# Antibody Fv variants against Pseudomonas ribosomal protein L7/L12

Target, ribosomal protein L7/L12: MHSDNPNYASENNLYAVWLDSVGPDLIAVIAAVRELTGLPFGDAKALVESAPVAIATEISKDTADWAKARLEQARAQASVRPS

Starting Fv, numbered sequentially along each chain: VH: EVQLVESGGGLVQPGGSLRLSCAASGFTISNSLMNWVRQAPGKGLEWVGEILNEAFKYTTHYAESVKGRFTISRDDSKNSLYLQMNSLKTEDTAVYYCARGPNIGVSKPPPGIHKYPWGQGTTVTVSS VL: DIVMTQTPLSLSVTPGQPASISCKSSQSALGRFGNMYLNWVLQKPGQSPQRLIYEVSKRDSGVPDRFSGSGSGTDFTLKISRVEAEDVGVYYCMQRGQGTTFGQGTKLEIK

Modelled complex:
Amino acid sequence: MHSDNPNYASENNLYAVWLDSVGPDLIAVIAAVRELTGLPFGDAKALVESAPVAIATEISKDTADWAKARLEQARAQASVRPS
Amino acid sequence: EVQLVESGGGLVQPGGSLRLSCAASGFTISNSLMNWVRQAPGKGLEWVGEILNEAFKYTTHYAESVKGRFTISRDDSKNSLYLQMNSLKTEDTAVYYCARGPNIGVSKPPPGIHKYPWGQGTTVTVSS
Amino acid sequence: DIVMTQTPLSLSVTPGQPASISCKSSQSALGRFGNMYLNWVLQKPGQSPQRLIYEVSKRDSGVPDRFSGSGSGTDFTLKISRVEAEDVGVYYCMQRGQGTTFGQGTKLEIK
């Protein structure tokens, strides 16, 4: 039933989006993390430099998937894991 | 059971000080950003400030109305959040809540909980 | 500062009828990811606030499916498809895209 609709509104599964490695463009990854988290530059930089790290936990699957795609757009390695 | 319990409120004169505490149980706060929110009598909810987690070196941010007078701290080993309020004004009269924020920057996350508890609050009255 | 404006500020609804609450931000500078941090919070009479909706449209655990959230950019809506007596209280929208701000609240009453 709910497996046929990943956006089903009563869905309670939680996920984490991980920054697994920064890749070649630190500045692009910091920008991506700022867009995802709303953090000021310094805080986002500190977070990125602590990789591997869960950027956020306890989020929906579709938000985690979107965040993963955004991080990969910045040429980072990212993953979505059950939270 | 997931709970936040605020304490330390009371009656204080303008210019005085109070320290509020918030004890968490049923989850660990160490991964979470934590917030203080207040509600003046008959008014809406107002954000007071936040404290980030260890990954961000516990950086704090404050609403303009309390900057320089209020200080947020946390002790993750005691699963507790604190609000030091100095130079209190009558407009600081409110019920004060601690509130769980999102989990950001977590290297070893425990199993997630979806509930974002609010405590019962603790009342601060600033009056002559 | 980003200002969140709710309309209406109060609603009086016959049980079983729908209700709709609008929340508008003063700027789209909640960012294109600001939607991640757009929440709806309910404070029932004599109780502490509780989160109903996170990420614009996701219901918290235990929240009935008659509650739904929607919106993007600067315009967000909370709908209750069939209001029940237990739904009374004050509803707040809240954003954390840039800073943290609450709407003024919308008081829902049963008539």
């Amino acid at each position: 039933m709910h497996s046929d609709n990943p956006n089903y509104a009563s869905e309670n599964n939680l996920y984490a989006v991980w920054l697994d490695s920064v890749g070649p463009d630190l500045i692009a990854v910091i920008a991506a993390v700022r867009e995802l988290t709303g953090l000021p530059f310094g805080d986002a930089k500190a977070l990125v430099e602590s990789a591997p790290v869960a950027i956020a936990t306890e989020i929906s699957k579709d938000t985690a998937d979107w965040a993963k795609a955004r991080l990969e757009q910045a040429r980072a390695q990212a993953s979505v894991r059950p939270s | 059971e997931v709970q936040l319990v605020e304490s330390g409120g009371g009656l204080v004169q303008p210019g005085g000080s109070l320290r509020l505490s918030c004890a968490a149980s049923g989850f660990t706060i160490s991964n979470s950003l934590m917030n203080w929110v207040r509600q003046a009598p008959g008014k809406g909810l107002e954000w007071v400030g936040e404290i980030l987690n260890e990954a961000f070196k516990y950086t704090t941010h404050y609403a303009e109305s309390v900057k320089g007078r209020f200080t947020i701290s946390r002790d993750d080993s005691k699963n507790s959040l604190y609000l030091q309020m100095n130079s209190l004004k009558t407009e600081d009269t409110a019920v004060y809540y601690c509130a769980r924020g999102p989990n950001i920057g977590v290297s070893k996350p425990p199993p997630g909980i979806h509930k974002y508890p609010w405590g019962q609050g603790t009342t601060v009255t600033v009056s002559s | 500062d980003i200002v969140m404006t709710q309309t209406p500020l109060s609603l009086s609804v016959t049980p079983g009828q729908p209700a709709s609450i609008s929340c508008k931000s003063s700027q789209s500078a909640l960012g294109r990811f600001g939607n991640m941090y757009l929440n709806w919070v309910l404070q029932k009479p004599g109780q502490s606030p509780q989160r109903l909706i996170y990420e614009v449209s996701k219901r918290d655990s235990g929240v009935p499916d008659r509650f739904s959230g929607s919106g993007s950019g600067t315009d967000f809506t909370l709908k209750i498809s069939r209001v029940e007596a237990e739904d009374v209280g004050v509803y707040y929208c809240m954003q954390r895209g840039q800073g943290t701000t609450f709407g003024q609240g919308t008081k829902l009453e049963i008539k």

All structures and effects here came from computational prediction of the interface, not from measurement.

## Light-chain glutamate 55 to serine

Light-chain Glu55, in CDR-L2, hydrogen-bonded to target Ser60 and Thr63, close to the like-charged Asp62. Once serine was in the sequence, predicted affinity was far lower. No reliable pose emerged. Serine was probably too short for those bonds, which seemed to outweigh any charge repulsion.

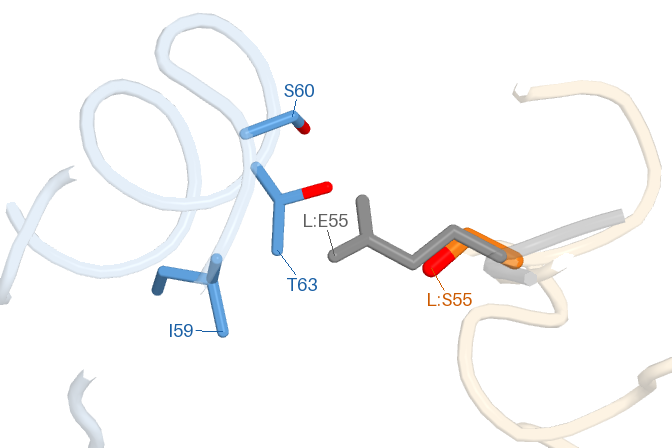
Light-chain glutamate 55 (gray) to serine (orange), overlaid on the earlier pose, with target Ile59, Ser60 and Thr63 in blue. The close-ups each come from a single predicted structure, whose polar contacts are dashed; the text goes by what most predictions agree on, which may be fewer bonds.

## Heavy-chain phenylalanine 56 to lysine and glycine 112 to asparagine

Heavy-chain Phe56, in CDR-H2, rested against target Leu39, Asp43 and Leu47, while Gly112 in CDR-H3 grazed target Glu58 and Ser83. For this binder, the pair was predicted to hinder binding. The mutant could not be placed with confidence. A charge beside two leucines may have been costly, but neither mutation was tested alone.

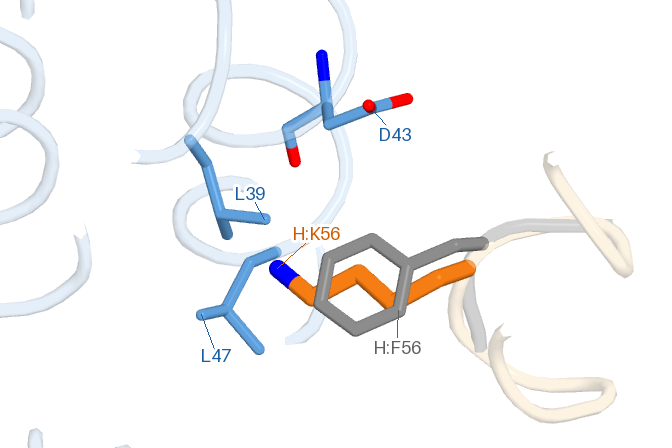
Heavy-chain phenylalanine 56 to lysine, overlaid on the earlier pose, with target Leu39, Asp43 and Leu47.

## Heavy-chain valine 106 to glutamine

Heavy-chain Val106, in CDR-H3, paired its backbone with target Ala54 and packed against target Thr57. What glutamine produced was much weaker modelled binding, with no dependable pose. Valine's branched side chain favors an extended backbone, which plausibly suited pairing with this target strand.

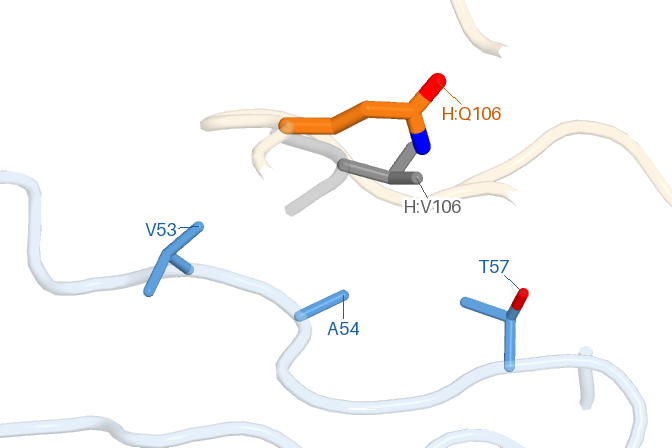
Heavy-chain valine 106 to glutamine, with target Val53, Ala54 and Thr57.

## Heavy-chain histidine 114 to methionine and light-chain phenylalanine 33 to aspartate

Heavy-chain His114, in CDR-H3, contacted target Leu14, and light-chain Phe33, in CDR-L1, lay against the target's helical Leu36 and Trp66. Judged against the current lead, the pair conferred greatly diminished predicted binding. The complex was left uncertain. Aspartate seemed a poor match for that hydrophobic patch, although the methionine could also have contributed.

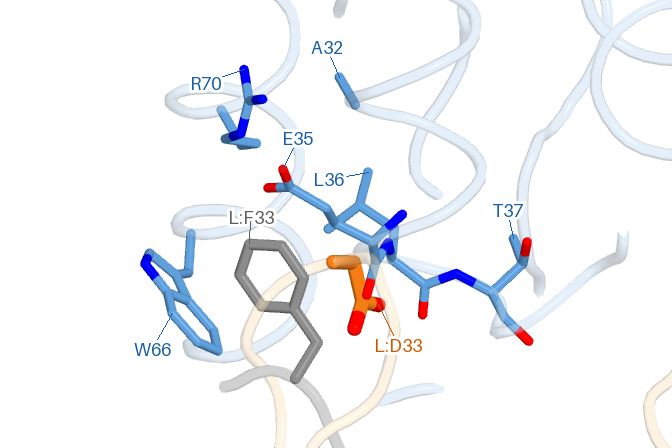
Light-chain phenylalanine 33 to aspartate, overlaid on the earlier pose, with target residues including Leu36 and Trp66.

## Light-chain tyrosine 37 to leucine

Light-chain Tyr37, in CDR-L1, leaned on target Thr37. Given leucine, the binder was expected to bind far worse. No trustworthy pose showed why, but leucine may have lacked the ring's reach and flat surface.

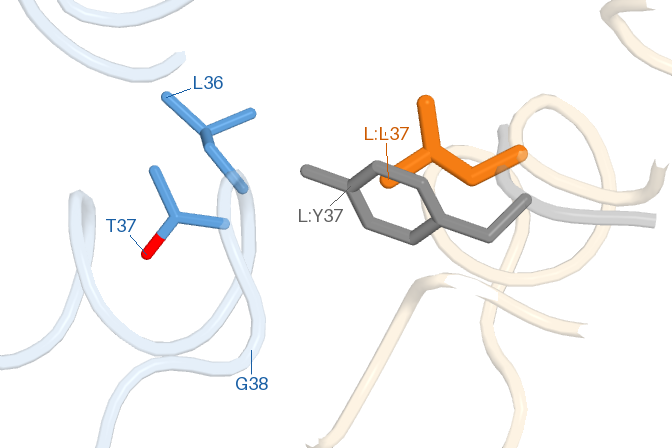
Light-chain tyrosine 37 to leucine, with target Leu36, Thr37 and Gly38.

## Light-chain arginine 32 to leucine

Light-chain Arg32, in CDR-L1, only brushed target Glu35 and Trp66. With leucine in place, computed affinity fell sharply, and the pose became unreliable. Such faint contacts did not explain so large a loss.

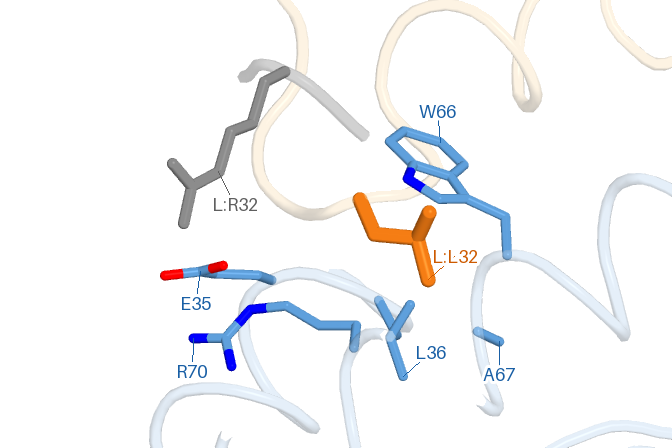
Light-chain arginine 32 to leucine, overlaid on the earlier pose, with target residues including Glu35 and Trp66.

## Heavy-chain valine 106 to glycine

Heavy-chain Val106 met target Ala54 through its backbone and Thr57 through packing. For this binder, glycine severely hindered predicted binding. No convincing complex formed. Removing the side chain probably cost the packing and loosened the paired backbone.

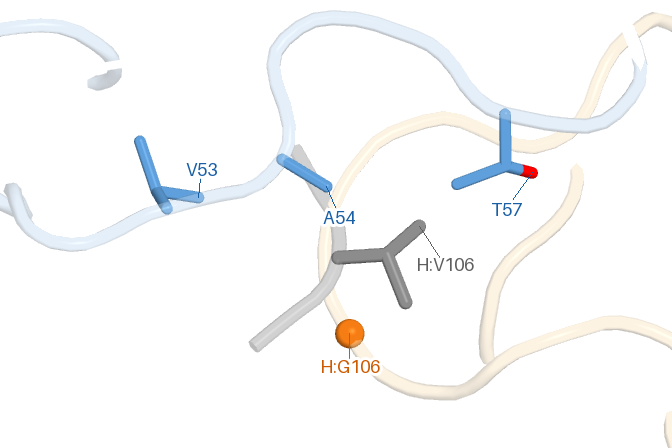
Heavy-chain valine 106 to glycine, overlaid on the earlier pose, with target Val53, Ala54 and Thr57.

## Heavy-chain phenylalanine 56 to leucine

Heavy-chain Phe56 touched target Asp43 as well as Leu39 and Leu47. What leucine produced was tighter predicted binding, and this mutant became the current lead. Heavy-chain Leu56 kept both leucine contacts and no longer pressed on the aspartate, suggesting that a smaller hydrophobic group fitted the patch better.

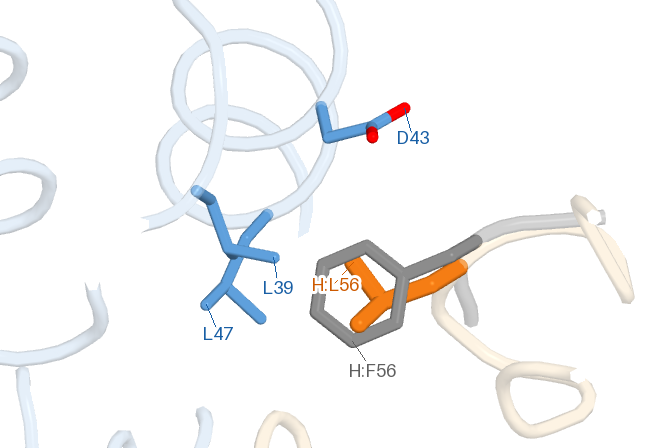
Heavy-chain phenylalanine 56 to leucine, with target Leu39, Asp43 and Leu47.

## Light-chain glutamate 55 to asparagine and arginine 96 to histidine

Light-chain Glu55 bonded to target Ser60 and Thr63, while Arg96 in CDR-L3 skimmed target Thr37. Against the current lead, the pair conferred far poorer computed binding and left no credible pose. Asparagine, like serine, may have been too short, though the histidine's share was unknown.

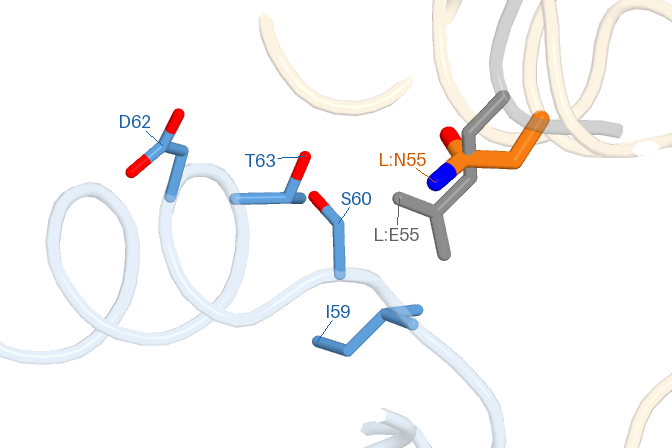
Light-chain glutamate 55 to asparagine, with target Ile59, Ser60, Asp62 and Thr63.

## Heavy-chain serine 107 to lysine

Heavy-chain Ser107, in CDR-H3, scarcely reached target Trp18 and Val53. Given lysine, the binder was predicted to bind better, and the mutation was carried forward. The lysine hydrogen-bonded to the backbone of target Ser50 and Pro52 and lay against Val53. Its extra reach probably helped in this background.

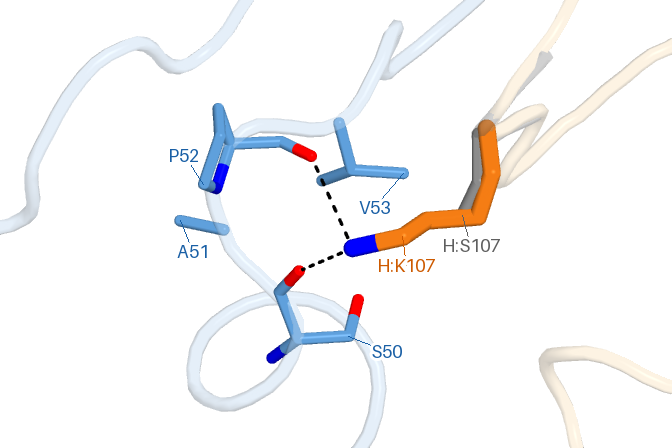
Heavy-chain serine 107 to lysine, with target Ser50, Ala51, Pro52 and Val53.

## Heavy-chain alanine 55 to valine and isoleucine 113 to valine

Heavy-chain Ala55, in CDR-H2, had no persistent target contact, and Ile113, in CDR-H3, bonded through its backbone to target Glu58. Once both valines were in the sequence, predicted affinity was much higher, making this mutant the current lead.

Heavy-chain Val55 lightly touched target Leu47, Ser50 and Val53, while heavy-chain Val113 only grazed target Glu58. Light-chain Met36 lost its packing against target Leu36. These contacts did not account for the gain, and neither mutation could be credited alone.

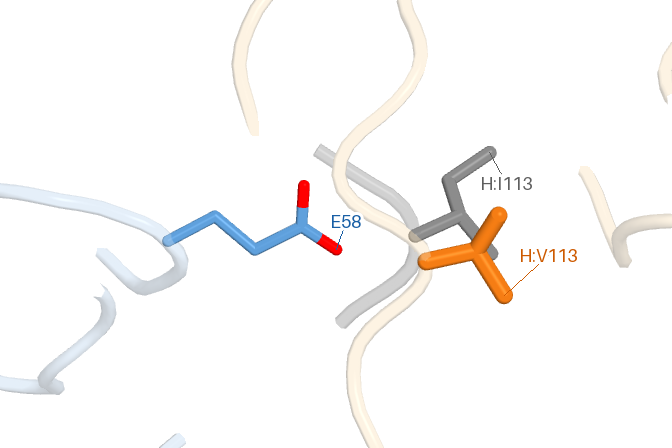
Heavy-chain isoleucine 113 to valine, with target Glu58.

## Heavy-chain lysine 107 to serine

Heavy-chain Lys107 bonded to the backbone of target Ser50 and Pro52 and packed against Ser50 and Val53. For this binder, the reversion was predicted to be roughly binding-neutral, so lysine stayed. Serine made only glancing contact with target Trp18 and Val53, while light-chain Arg96 gained a hydrogen bond to the target's Thr37 backbone. That bond, or the two new valines, may have made lysine dispensable.

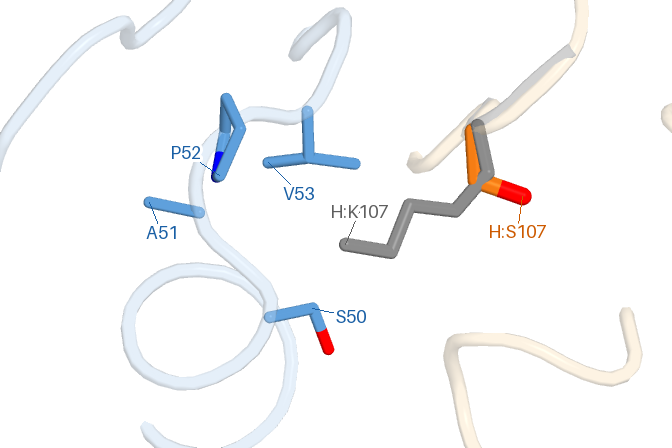
Heavy-chain lysine 107 to serine, with target Ser50, Ala51, Pro52 and Val53.

## Heavy-chain leucine 52 to asparagine

Heavy-chain Leu52, in CDR-H2, sat against target Asp43. What asparagine produced was essentially unaltered modelled binding, and leucine was retained. Asparagine hardly met the aspartate, but heavy-chain Thr59 gained a hydrogen bond to it, perhaps offsetting the lost packing.

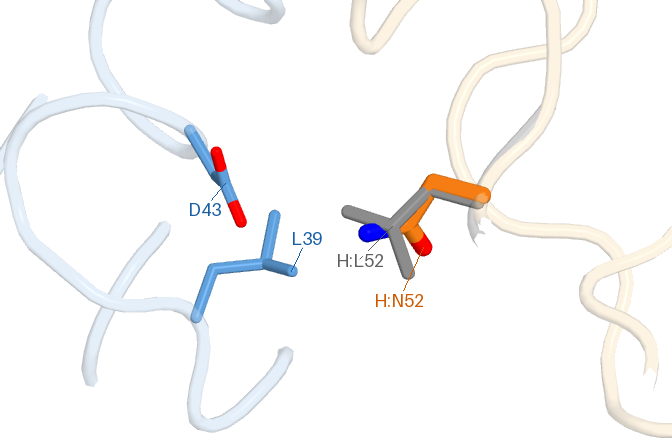
Heavy-chain leucine 52 to asparagine, with target Leu39 and Asp43.

## Heavy-chain valine 106 to glutamine, revisited

Heavy-chain Val106 still paired with target Ala54 and packed against Thr57. Judged against the current lead, glutamine conferred diminished predicted binding. This time the backbone pairing survived, glutamine hydrogen-bonded to target Thr57, and heavy-chain Pro109 gained packing there. A flexible polar side chain apparently could not replace valine's compact fit, even with an added bond.

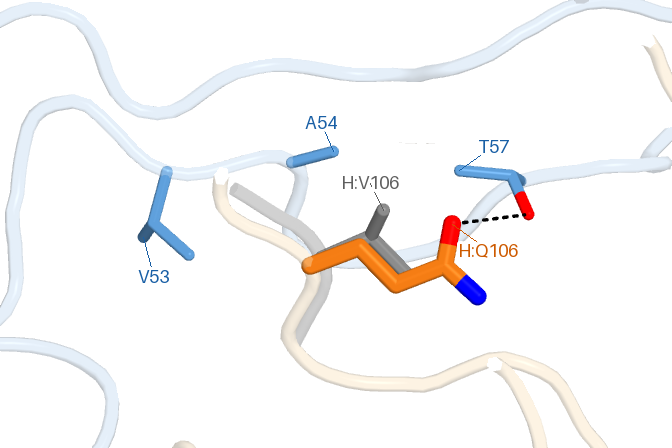
Heavy-chain valine 106 to glutamine, with target Val53, Ala54 and Thr57.

## Heavy-chain valine 106 to lysine and light-chain glutamate 55 to tyrosine

Heavy-chain Val106 engaged target Ala54 and Thr57, and light-chain Glu55 bonded to target Ser60 and Thr63. Given both mutations, the binder was expected to bind far worse.

Lysine kept only the backbone bond, and tyrosine traded glutamate's hydrogen bonds for packing against target Ile59. Heavy-chain Asn103 lost a hydrogen bond to target Thr57, while heavy-chain Ile104 and light-chain Met36 lost their packing against target Thr37 and Thr63, respectively. The larger side chains may have unsettled the wider interface, though their effects could not be separated.

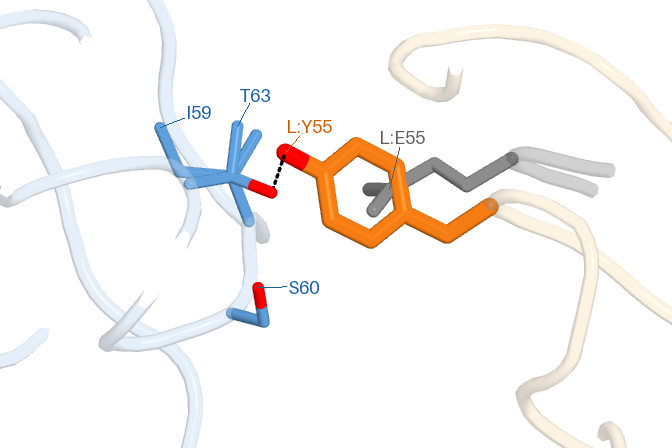
Light-chain glutamate 55 to tyrosine, with target Ile59, Ser60 and Thr63.

## Heavy-chain glycine 105 to methionine

Heavy-chain Gly105, in CDR-H3, formed backbone-to-backbone hydrogen bonds with target Ala54 and Ile55. Once methionine was present, computed affinity was far lower, and no reliable pose remained. So close an approach to the strand probably left little room for a side chain.

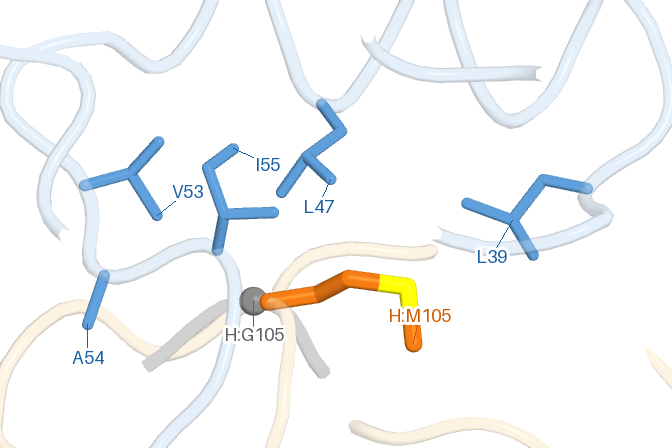
Heavy-chain glycine 105 to methionine, with target Leu39, Leu47, Val53, Ala54 and Ile55.

## The final design and what the target favored

The best design carried four heavy-chain mutations: alanine 55 to valine, phenylalanine 56 to leucine, serine 107 to lysine and isoleucine 113 to valine. It was predicted to bind far better than the start, with a confidently modelled interface.

Final sequence: VH: EVQLVESGGGLVQPGGSLRLSCAASGFTISNSLMNWVRQAPGKGLEWVGEILNEVLKYTTHYAESVKGRFTISRDDSKNSLYLQMNSLKTEDTAVYYCARGPNIGVKKPPPGVHKYPWGQGTTVTVSS VL: DIVMTQTPLSLSVTPGQPASISCKSSQSALGRFGNMYLNWVLQKPGQSPQRLIYEVSKRDSGVPDRFSGSGSGTDFTLKISRVEAEDVGVYYCMQRGQGTTFGQGTKLEIK

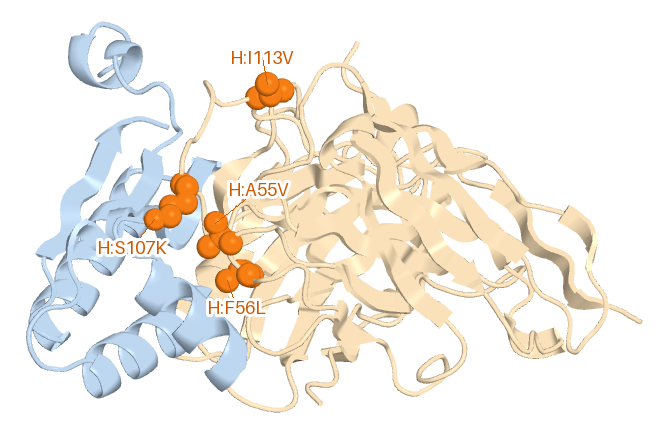
The final complex, with the target pale blue, the binder pale orange and the mutated side chains as orange spheres.

The predictions favored a CDR-H3 paired with the target strand from Ala54 to Glu58. Heavy-chain Asn103, Gly105 and Val106 supplied the backbone bonds, and heavy-chain Arg100 formed a salt bridge with target Glu58. Leucine was preferred at heavy-chain 56, against target Leu39 and Leu47. Valines at heavy-chain 55 and 113 helped as a pair, and with them present, positions 52 and 107 tolerated asparagine and serine, respectively.

On the light chain, the predictions favored Glu55 reaching target Ser60 and Thr63, an aromatic Tyr37, and Arg32 despite its modest contacts. Light-chain Phe33 covered target Leu36 and Trp66, and light-chain Lys58 formed a salt bridge with target Asp62. The predictions argued against bulk at heavy-chain 105, glycine or long polar side chains at heavy-chain 106, shortening light-chain Glu55, and leucine at light-chain 32 or 37. On the weaker evidence of double mutants, they also disfavored charges facing either hydrophobic patch.